Substitutions in a nanobody against human DDX59

The target was the human probable ATP-dependent RNA helicase DDX59: NVRQIILWVEDPAKKKKLFEILNDKKLFKPPVLVFVDCKLGADLLSEAVQKITGLKSISIHSEKSQIERKNILKGLLEGDYEVVVSTGVLGRGLDLISVRLVVNFDMPSSMDEYVHQIGRVGRLGQNGTAITFINNNSKRLFWDIAKRVKPTGSILPPQLLNSP

The starting nanobody, numbered sequentially rather than by an antibody scheme, was: QVQLQESGGGLVQPGSSLRLSCAASGFTFDDYAMHWVRQAPGKGPEWVSSIPGSGGDTNYATSVKGRFSISRDNPSKTLYLQMNSLRPEDSAVYYCARYGYDSERHWLSGFDYRGQGTQVTVSS

Structure prediction before any mutation:
């Protein structure tokens, strides 16, 4: 019940691809959780989302207290935010959140983290989508991703399948 | 090609009102937040107001809050700024603007597009 989509997206094109996803009426179902690899990136991307689309967007990362992170996630569920951009280091507060769309803007550094991040989707019988941007920066994980995603029937990028 | 054309400026007395318009073409207007920015002589650009694509939660600079009202008409692809209780310090060239994304840089953001502007002069 989690549709896992893998897209080949080079770093300079990631914002454009995210914008396209957020404007796609078949995919965009707020609230949306977007994962990035660093806290500065989370702040900048959440600001860009708000400035470009006007969607209510905020960041979560390690420089926010546990209470602040909890309040932001509560606000996401209550509709105060449509998009939350988060680093992957958030801990168990995120385990209680269920959304219909997760975007891994940056591929996590391990498959354990990948599984945790996509696990925010599709809980309690809901269908959901996890979209992951991948490029050569995550080459060591290509086989593991292919092994997990191929049985779901999703089309994998040829750049991933053809990597030596 | 993205095009933005401002109109509605003029010379008015303090306390007057003006309504600025911005005609947009070349992009899916409803998908983008729109912004008003102004630039007075000898000063850098100053953000004035923003409105999301849906027309919902509007935002204003402190200097104009309560006096200016931003709106949009998505079917006609037109952005508006209603300016009431105008003051001499509101005198500036007013631009409508849209942010974009630079495909060559991961984190860069800024106004990719603005029109040629419309002059507002508040003077007795």
């Amino acid at each position: 019940n989690v549709r896992q989509i893998i897209l080949w997206v080079e770093d300079p094109a990631k914002k454009k691809k995210l914008f396209e996803i957020l404007n796609d009426k078949k995919l965009f179902k707020p609230p949306v959780l977007v994962f990035v690899d660093c806290k500065l990136g989370a702040d900048l991307l959440s600001e860009a989302v708000q400035k470009i689309t006007g969607l209510k967007s905020i960041s979560i990362h390690s420089e926010k207290s546990q209470i602040e992170r909890k309040n932001i996630l509560k606000g996401l569920l209550e509709g105060d935010y449509e998009v939350v951009v988060s680093t992957g280091v958030l801990g168990r507060g995120l385990d209680l959140i269920s959304v219909r769309l997760v975007v891994n803007f940056d591929m996590p550094s391990s498959m354990d983290e990948y599984v945790h991040q996509i696990g925010r989707v599709g809980r309690l019988g809901q269908n959901g989508t996890a979209i992951t941007f991948i490029n050569n920066n995550s080459k060591r994980l290509f086989w593991d991703i292919a092994k997990r995603v191929k049985p779901t029937g999703s089309i994998l990028p040829p750049q991933l399948l053809n990597s030596p | 090609q993205v095009q933005l054309q401002e109109s509605g400026g003029g010379l008015v007395q303090p306390g007057s009102s003006l309504r600025l318009s911005c005609a947009a073409s070349g992009f899916t207007f409803d998908d983008y937040a729109m912004h008003w920015v102004r630039q007075a002589p000898g000063k850098g650009p100053e953000w004035v107001s923003s409105i999301p694509g849906s027309g919902g939660d509007t935002n204003y600079a402190t200097s104009v809050k309560g006096r200016f009202s931003i709106s949009r008409d998505n079917p006609s692809k037109t952005l508006y700024l209603q300016m009431n209780s105008l003051r001499p310090e509101d005198s500036a060239v007013y631009y409508c603007a849209r942010y974009g994304y630079d495909s060559e840089r991961h984190w860069l953001s800024g106004f990719d597009y603005r029109g040629q502007g419309t002059q507002v002069t508040v003077s007795s």

Every structure and binding outcome described here was predicted by computation, and none was measured.

The first step combined p.Pro52Thr in CDR2 with p.Leu108Glu in CDR3, and was predicted to leave the binder about as able to bind. Threonine lay against target Gly54 as proline had, and neither residue at binder position 108 made a lasting contact. The pose shifted, trading some aromatic packing on target Ile52 and Leu44 for a backbone hydrogen bond from binder Arg105 to target Lys51. The starting design remained the current lead.

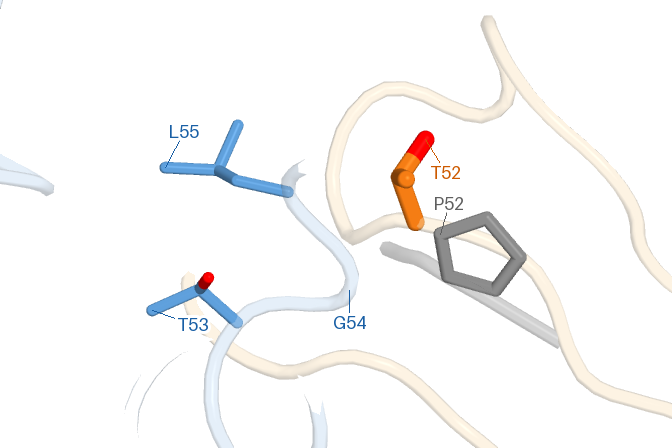
The p.Pro52Thr site, with the old side chain in gray, the new one in orange, and target Thr53, Gly54 and Leu55 in blue. Dashes in these pictures mark polar contacts in a single prediction; the discussion ignores those that don't recur across predictions.

The binder bearing p.Pro52Lys and p.Asp57Glu, both in CDR2, was predicted to engage the target far less tightly than the current lead. Binder Pro52 had rested on target Gly54, and binder Asp57 had formed a salt bridge with target Lys56. The variant could not be placed reliably, so neither substitution could be blamed individually. Both were dropped.

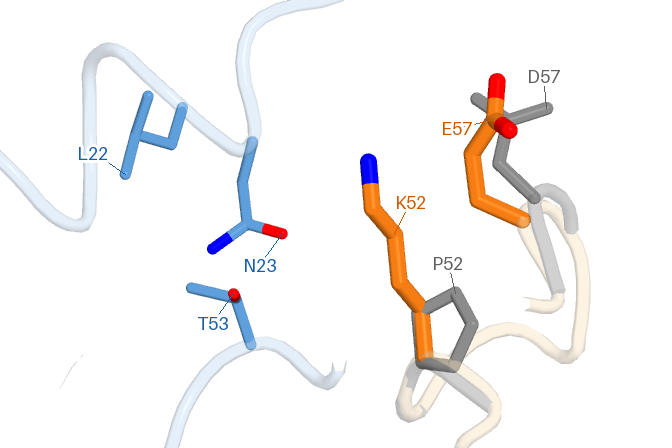
The p.Pro52Lys and p.Asp57Glu sites, with the old binder overlaid on the new pose, and target Leu22, Asn23 and Thr53.

Following p.Pro52Arg in CDR2 and p.Glu104Gly in CDR3, predicted affinity increased. Arginine kept the contact with target Gly54 and added a salt bridge to target Glu82, although binder Asp57 lost its bridge to target Lys56. Binder position 104 had no stable contact before or after. The new charge pair was a plausible cause, but this step did not separate the substitutions. Both were carried forward.

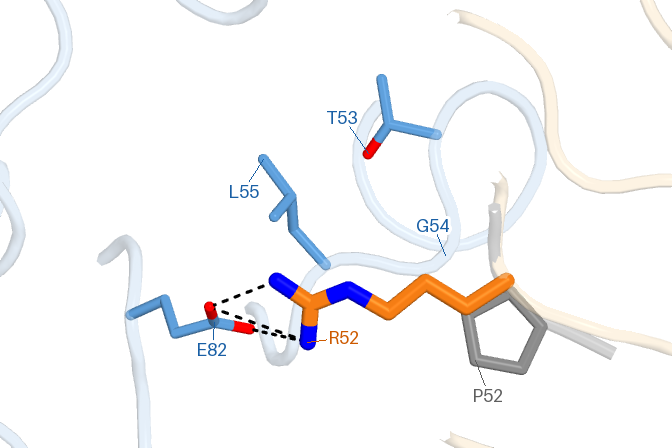
The p.Pro52Arg site with target Thr53, Gly54, Leu55 and Glu82.

With p.Trp107Tyr in CDR3, the modelled binder probably held the target less firmly. In the current lead, the tryptophan lay against target Lys15, Ala48 and Ile52, all in helices. Tyrosine instead touched target Leu44 and made a backbone hydrogen bond to Lys15, while binder Tyr101 lost target Phe19. The lost packing may have outweighed the gains elsewhere, and tryptophan stayed.

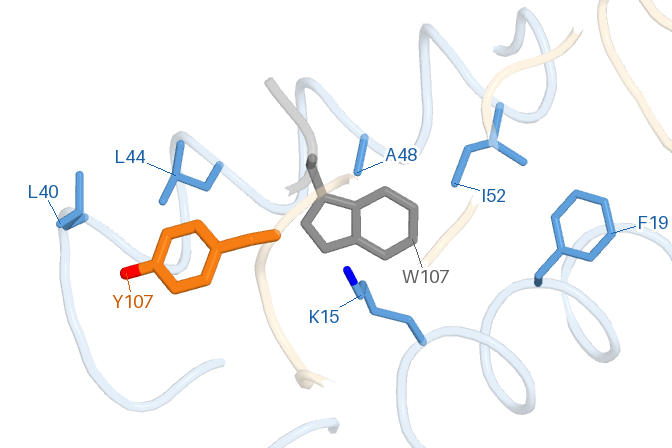
The p.Trp107Tyr site with target Lys15, Leu44, Ala48 and Ile52.

The computed outcome of p.Tyr99His with p.Gly104Glu, both in CDR3, was strongly negative for binding. Binder Tyr99 had leaned on target Lys51 and Ile52, and the variant gave no dependable pose for comparison. Because the starting design had accommodated Glu104, suspicion fell on the smaller, more polar histidine, though it was not tested alone. Neither was kept.

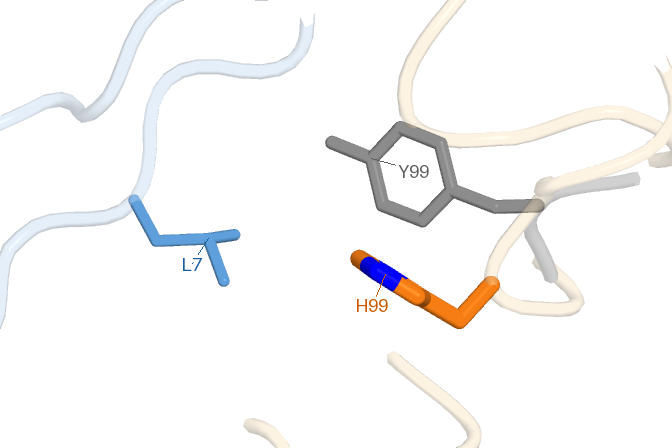
The p.Tyr99His site, with the old binder overlaid on the new pose, and target Leu7.

The p.Trp107Leu variant was predicted, with some doubt, to be less able to bind. Leucine preserved the hydrophobic contacts with target Ala48 and Ile52 but did not reach Lys15. Elsewhere, binder His35 lost its hydrogen bond to the backbone of target Lys51, and binder Arg52 came near the similarly charged target Lys56. Any of these could have contributed, and the current lead stood.

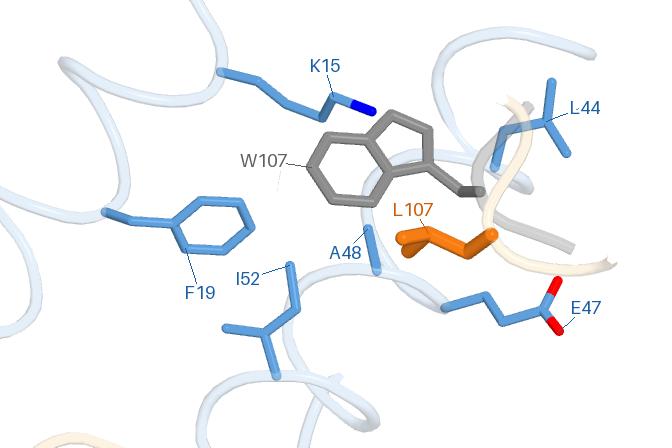
The p.Trp107Leu site with target Lys15, Leu44, Ala48 and Ile52.

The binder bearing p.His106Ile in CDR3 was expected to engage the target about as tightly as the current lead. Histidine had only grazed target Leu44, whereas isoleucine settled against Lys15, Ala48 and Ile52. However, binder Trp107 gave up target Lys15 and Ala48, suggesting that one residue had simply taken over its neighbor's job. The substitution was not retained.

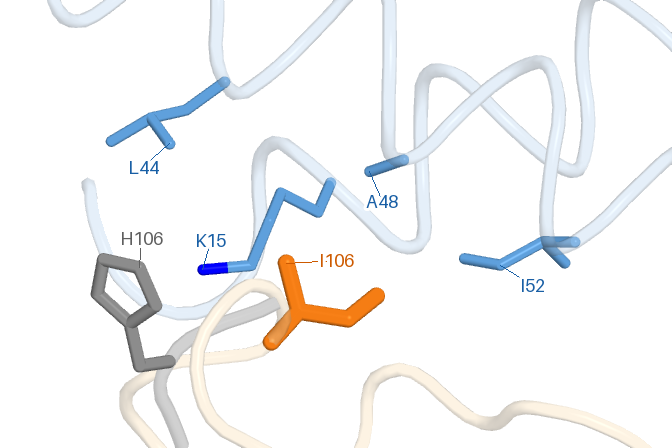
The p.His106Ile site with target Lys15, Leu44, Ala48 and Ile52.

Predicted affinity following p.Ala33Tyr in CDR1 was roughly maintained. Alanine had sat against target Thr53, its backbone hydrogen-bonded to that of target Ile52. Tyrosine met target Leu44 and Glu47 in a different pose, perhaps because the ring could not fit where the two backbones ran close. Alanine was kept.

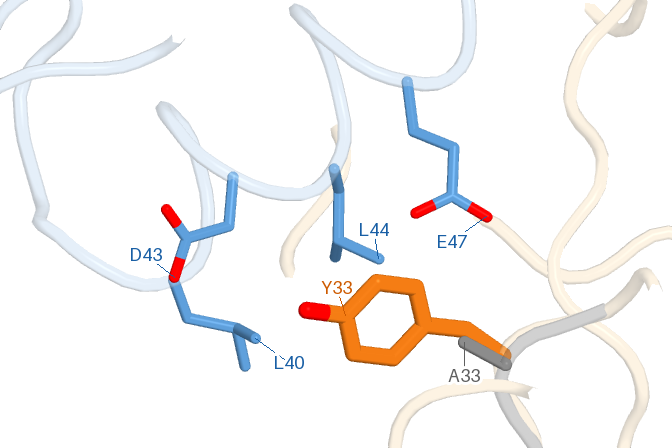
The p.Ala33Tyr site, with the old binder overlaid on the new pose, and target Leu40, Asp43, Leu44 and Glu47.

With p.Trp107Glu, the binder was predicted to hold the target more firmly. Glutamate exchanged the tryptophan's packing on target Lys15, Ala48 and Ile52 for a backbone hydrogen bond to Lys15 and contact with Leu44. Tyrosine had made those same contacts without benefit, so they alone did not explain the result. Here, though, binder His106 also came to rest on target Gly41, Leu45 and Phe105. That rearrangement, or a negative charge near the target's lysine-rich helix, may have made the difference. This variant became the current lead.

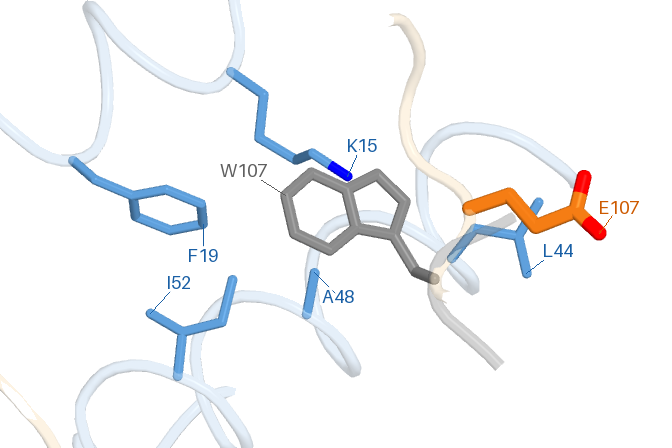
The p.Trp107Glu site with target Lys15, Leu44, Ala48 and Ile52.

Computed against the current lead, p.Asp31Tyr in CDR1 came out negative for binding. Tyrosine kept the aspartate's contact with target Asn23 and added Glu20. But the hydrogen bond from binder His35 to target Lys51 disappeared, binder Tyr99 left target Ile52, and binder His106 left target Leu45. The local gain apparently cost more elsewhere, and aspartate stayed.

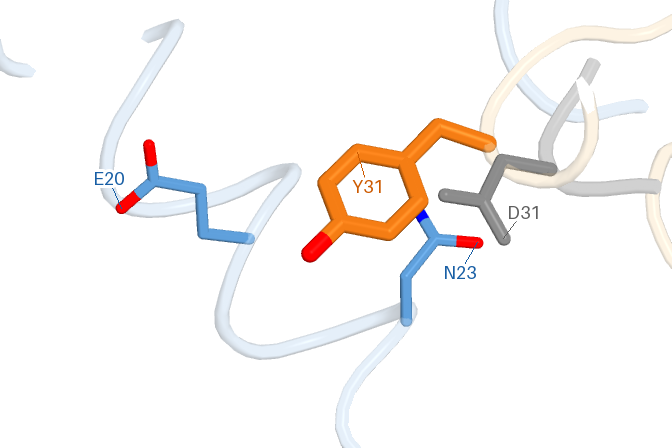
The p.Asp31Tyr site with target Glu20 and Asn23.

The p.Arg52Tyr substitution was predicted to leave the binder far less able to bind. Arginine had touched target Gly54 and paired with Glu82, and no trustworthy pose emerged with tyrosine. A neutral ring cannot form that salt bridge, but proline and threonine had docked without it, so the ring's bulk may also have mattered. Arginine was retained.

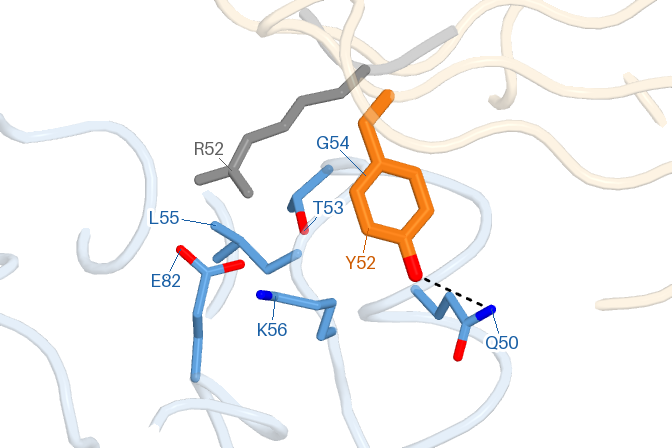
The p.Arg52Tyr site with target Gly54, Leu55, Lys56 and Glu82.

The binder bearing p.His106Tyr was modelled as engaging the target far more tightly than the current lead. Tyrosine kept the histidine's contacts with target Gly41, Leu45 and Phe105, extended to Val36, Cys38, Leu44 and Asp106, and hydrogen-bonded to target Asp37 and Asp106. A longer aromatic side chain tipped with a hydroxyl seemed well suited to this hydrophobic patch bordered by acidic residues. New backbone hydrogen bonds also joined binder Asp31 to target Asn23 and binder Gly53 to target Thr53. The substitution was carried forward.

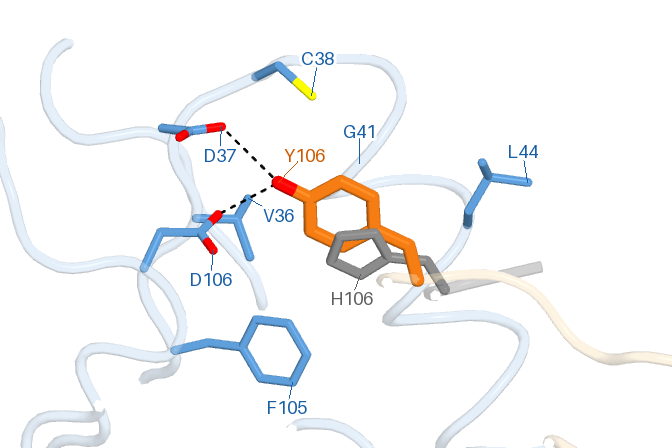
The p.His106Tyr site with target Val36, Asp37, Cys38, Gly41, Leu44, Phe105 and Asp106.

Following p.Arg52Tyr together with p.Tyr99Asp, predicted affinity decreased sharply. Binder Arg52 had engaged target Gly54, Leu55 and Glu82, while binder Tyr99 had covered target Lys51 and Ile52. The variant's placement was too uncertain to interpret. Since p.Arg52Tyr had already been very damaging alone, the step said little about aspartate at position 99. Both were discarded.

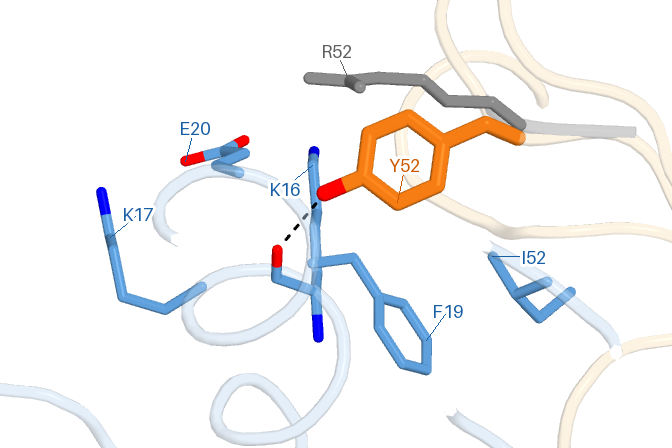
The p.Arg52Tyr site, with the old binder overlaid on the new pose, and target Lys16, Lys17, Phe19, Glu20 and Ile52.

With p.Gly104Met in CDR3, the binder was computed to hold the target less firmly. Glycine by now made a backbone hydrogen bond to target Lys15, and methionine preserved it. Around that lysine, binder Asp102 gained a salt bridge and Leu108 a contact, but Tyr101 lost its packing and Ser103 its backbone hydrogen bond. A side chain here may have disturbed the loop's fit, and glycine stayed.

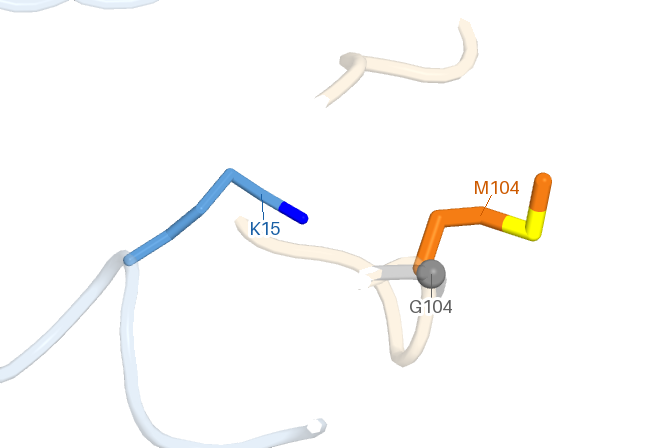
The p.Gly104Met site with target Lys15.

The best design overall carried p.Pro52Arg, p.Glu104Gly, p.His106Tyr and p.Trp107Glu. Its interface was modelled with confidence, and it was predicted to bind far better than the start.

Its sequence was: QVQLQESGGGLVQPGSSLRLSCAASGFTFDDYAMHWVRQAPGKGPEWVSSIRGSGGDTNYATSVKGRFSISRDNPSKTLYLQMNSLRPEDSAVYYCARYGYDSGRYELSGFDYRGQGTQVTVSS

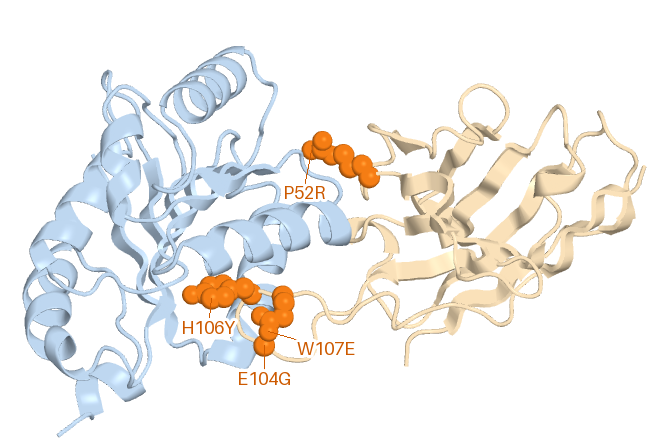
The whole final complex, with the target in pale blue, the binder in pale orange, and side chains that differ from the start as orange spheres.

For this target, the predictions most clearly favored tyrosine at binder position 106, combining packing around target Leu45 and Phe105 with hydrogen bonds to the nearby aspartates. They also favored a long, positively charged arginine at 52 facing target Glu82, glutamate at 107 over the aromatic and aliphatic residues tried, and glycine over methionine at 104. Unchanged binder residues carried much of the remaining interface: Tyr32, Ala33, His35, Tyr99, Tyr101 and Leu108 gathered around target Lys51 and Ile52, while binder Arg105 formed salt bridges with target Asp11, Asp37 and Asp106.

The predictions argued against tyrosine at binder positions 31 and 52 and, less certainly, against replacing Tyr99, which was only changed in paired substitutions. Extra contacts at one position were best judged alongside what the rest of the binder gave up to make room for them.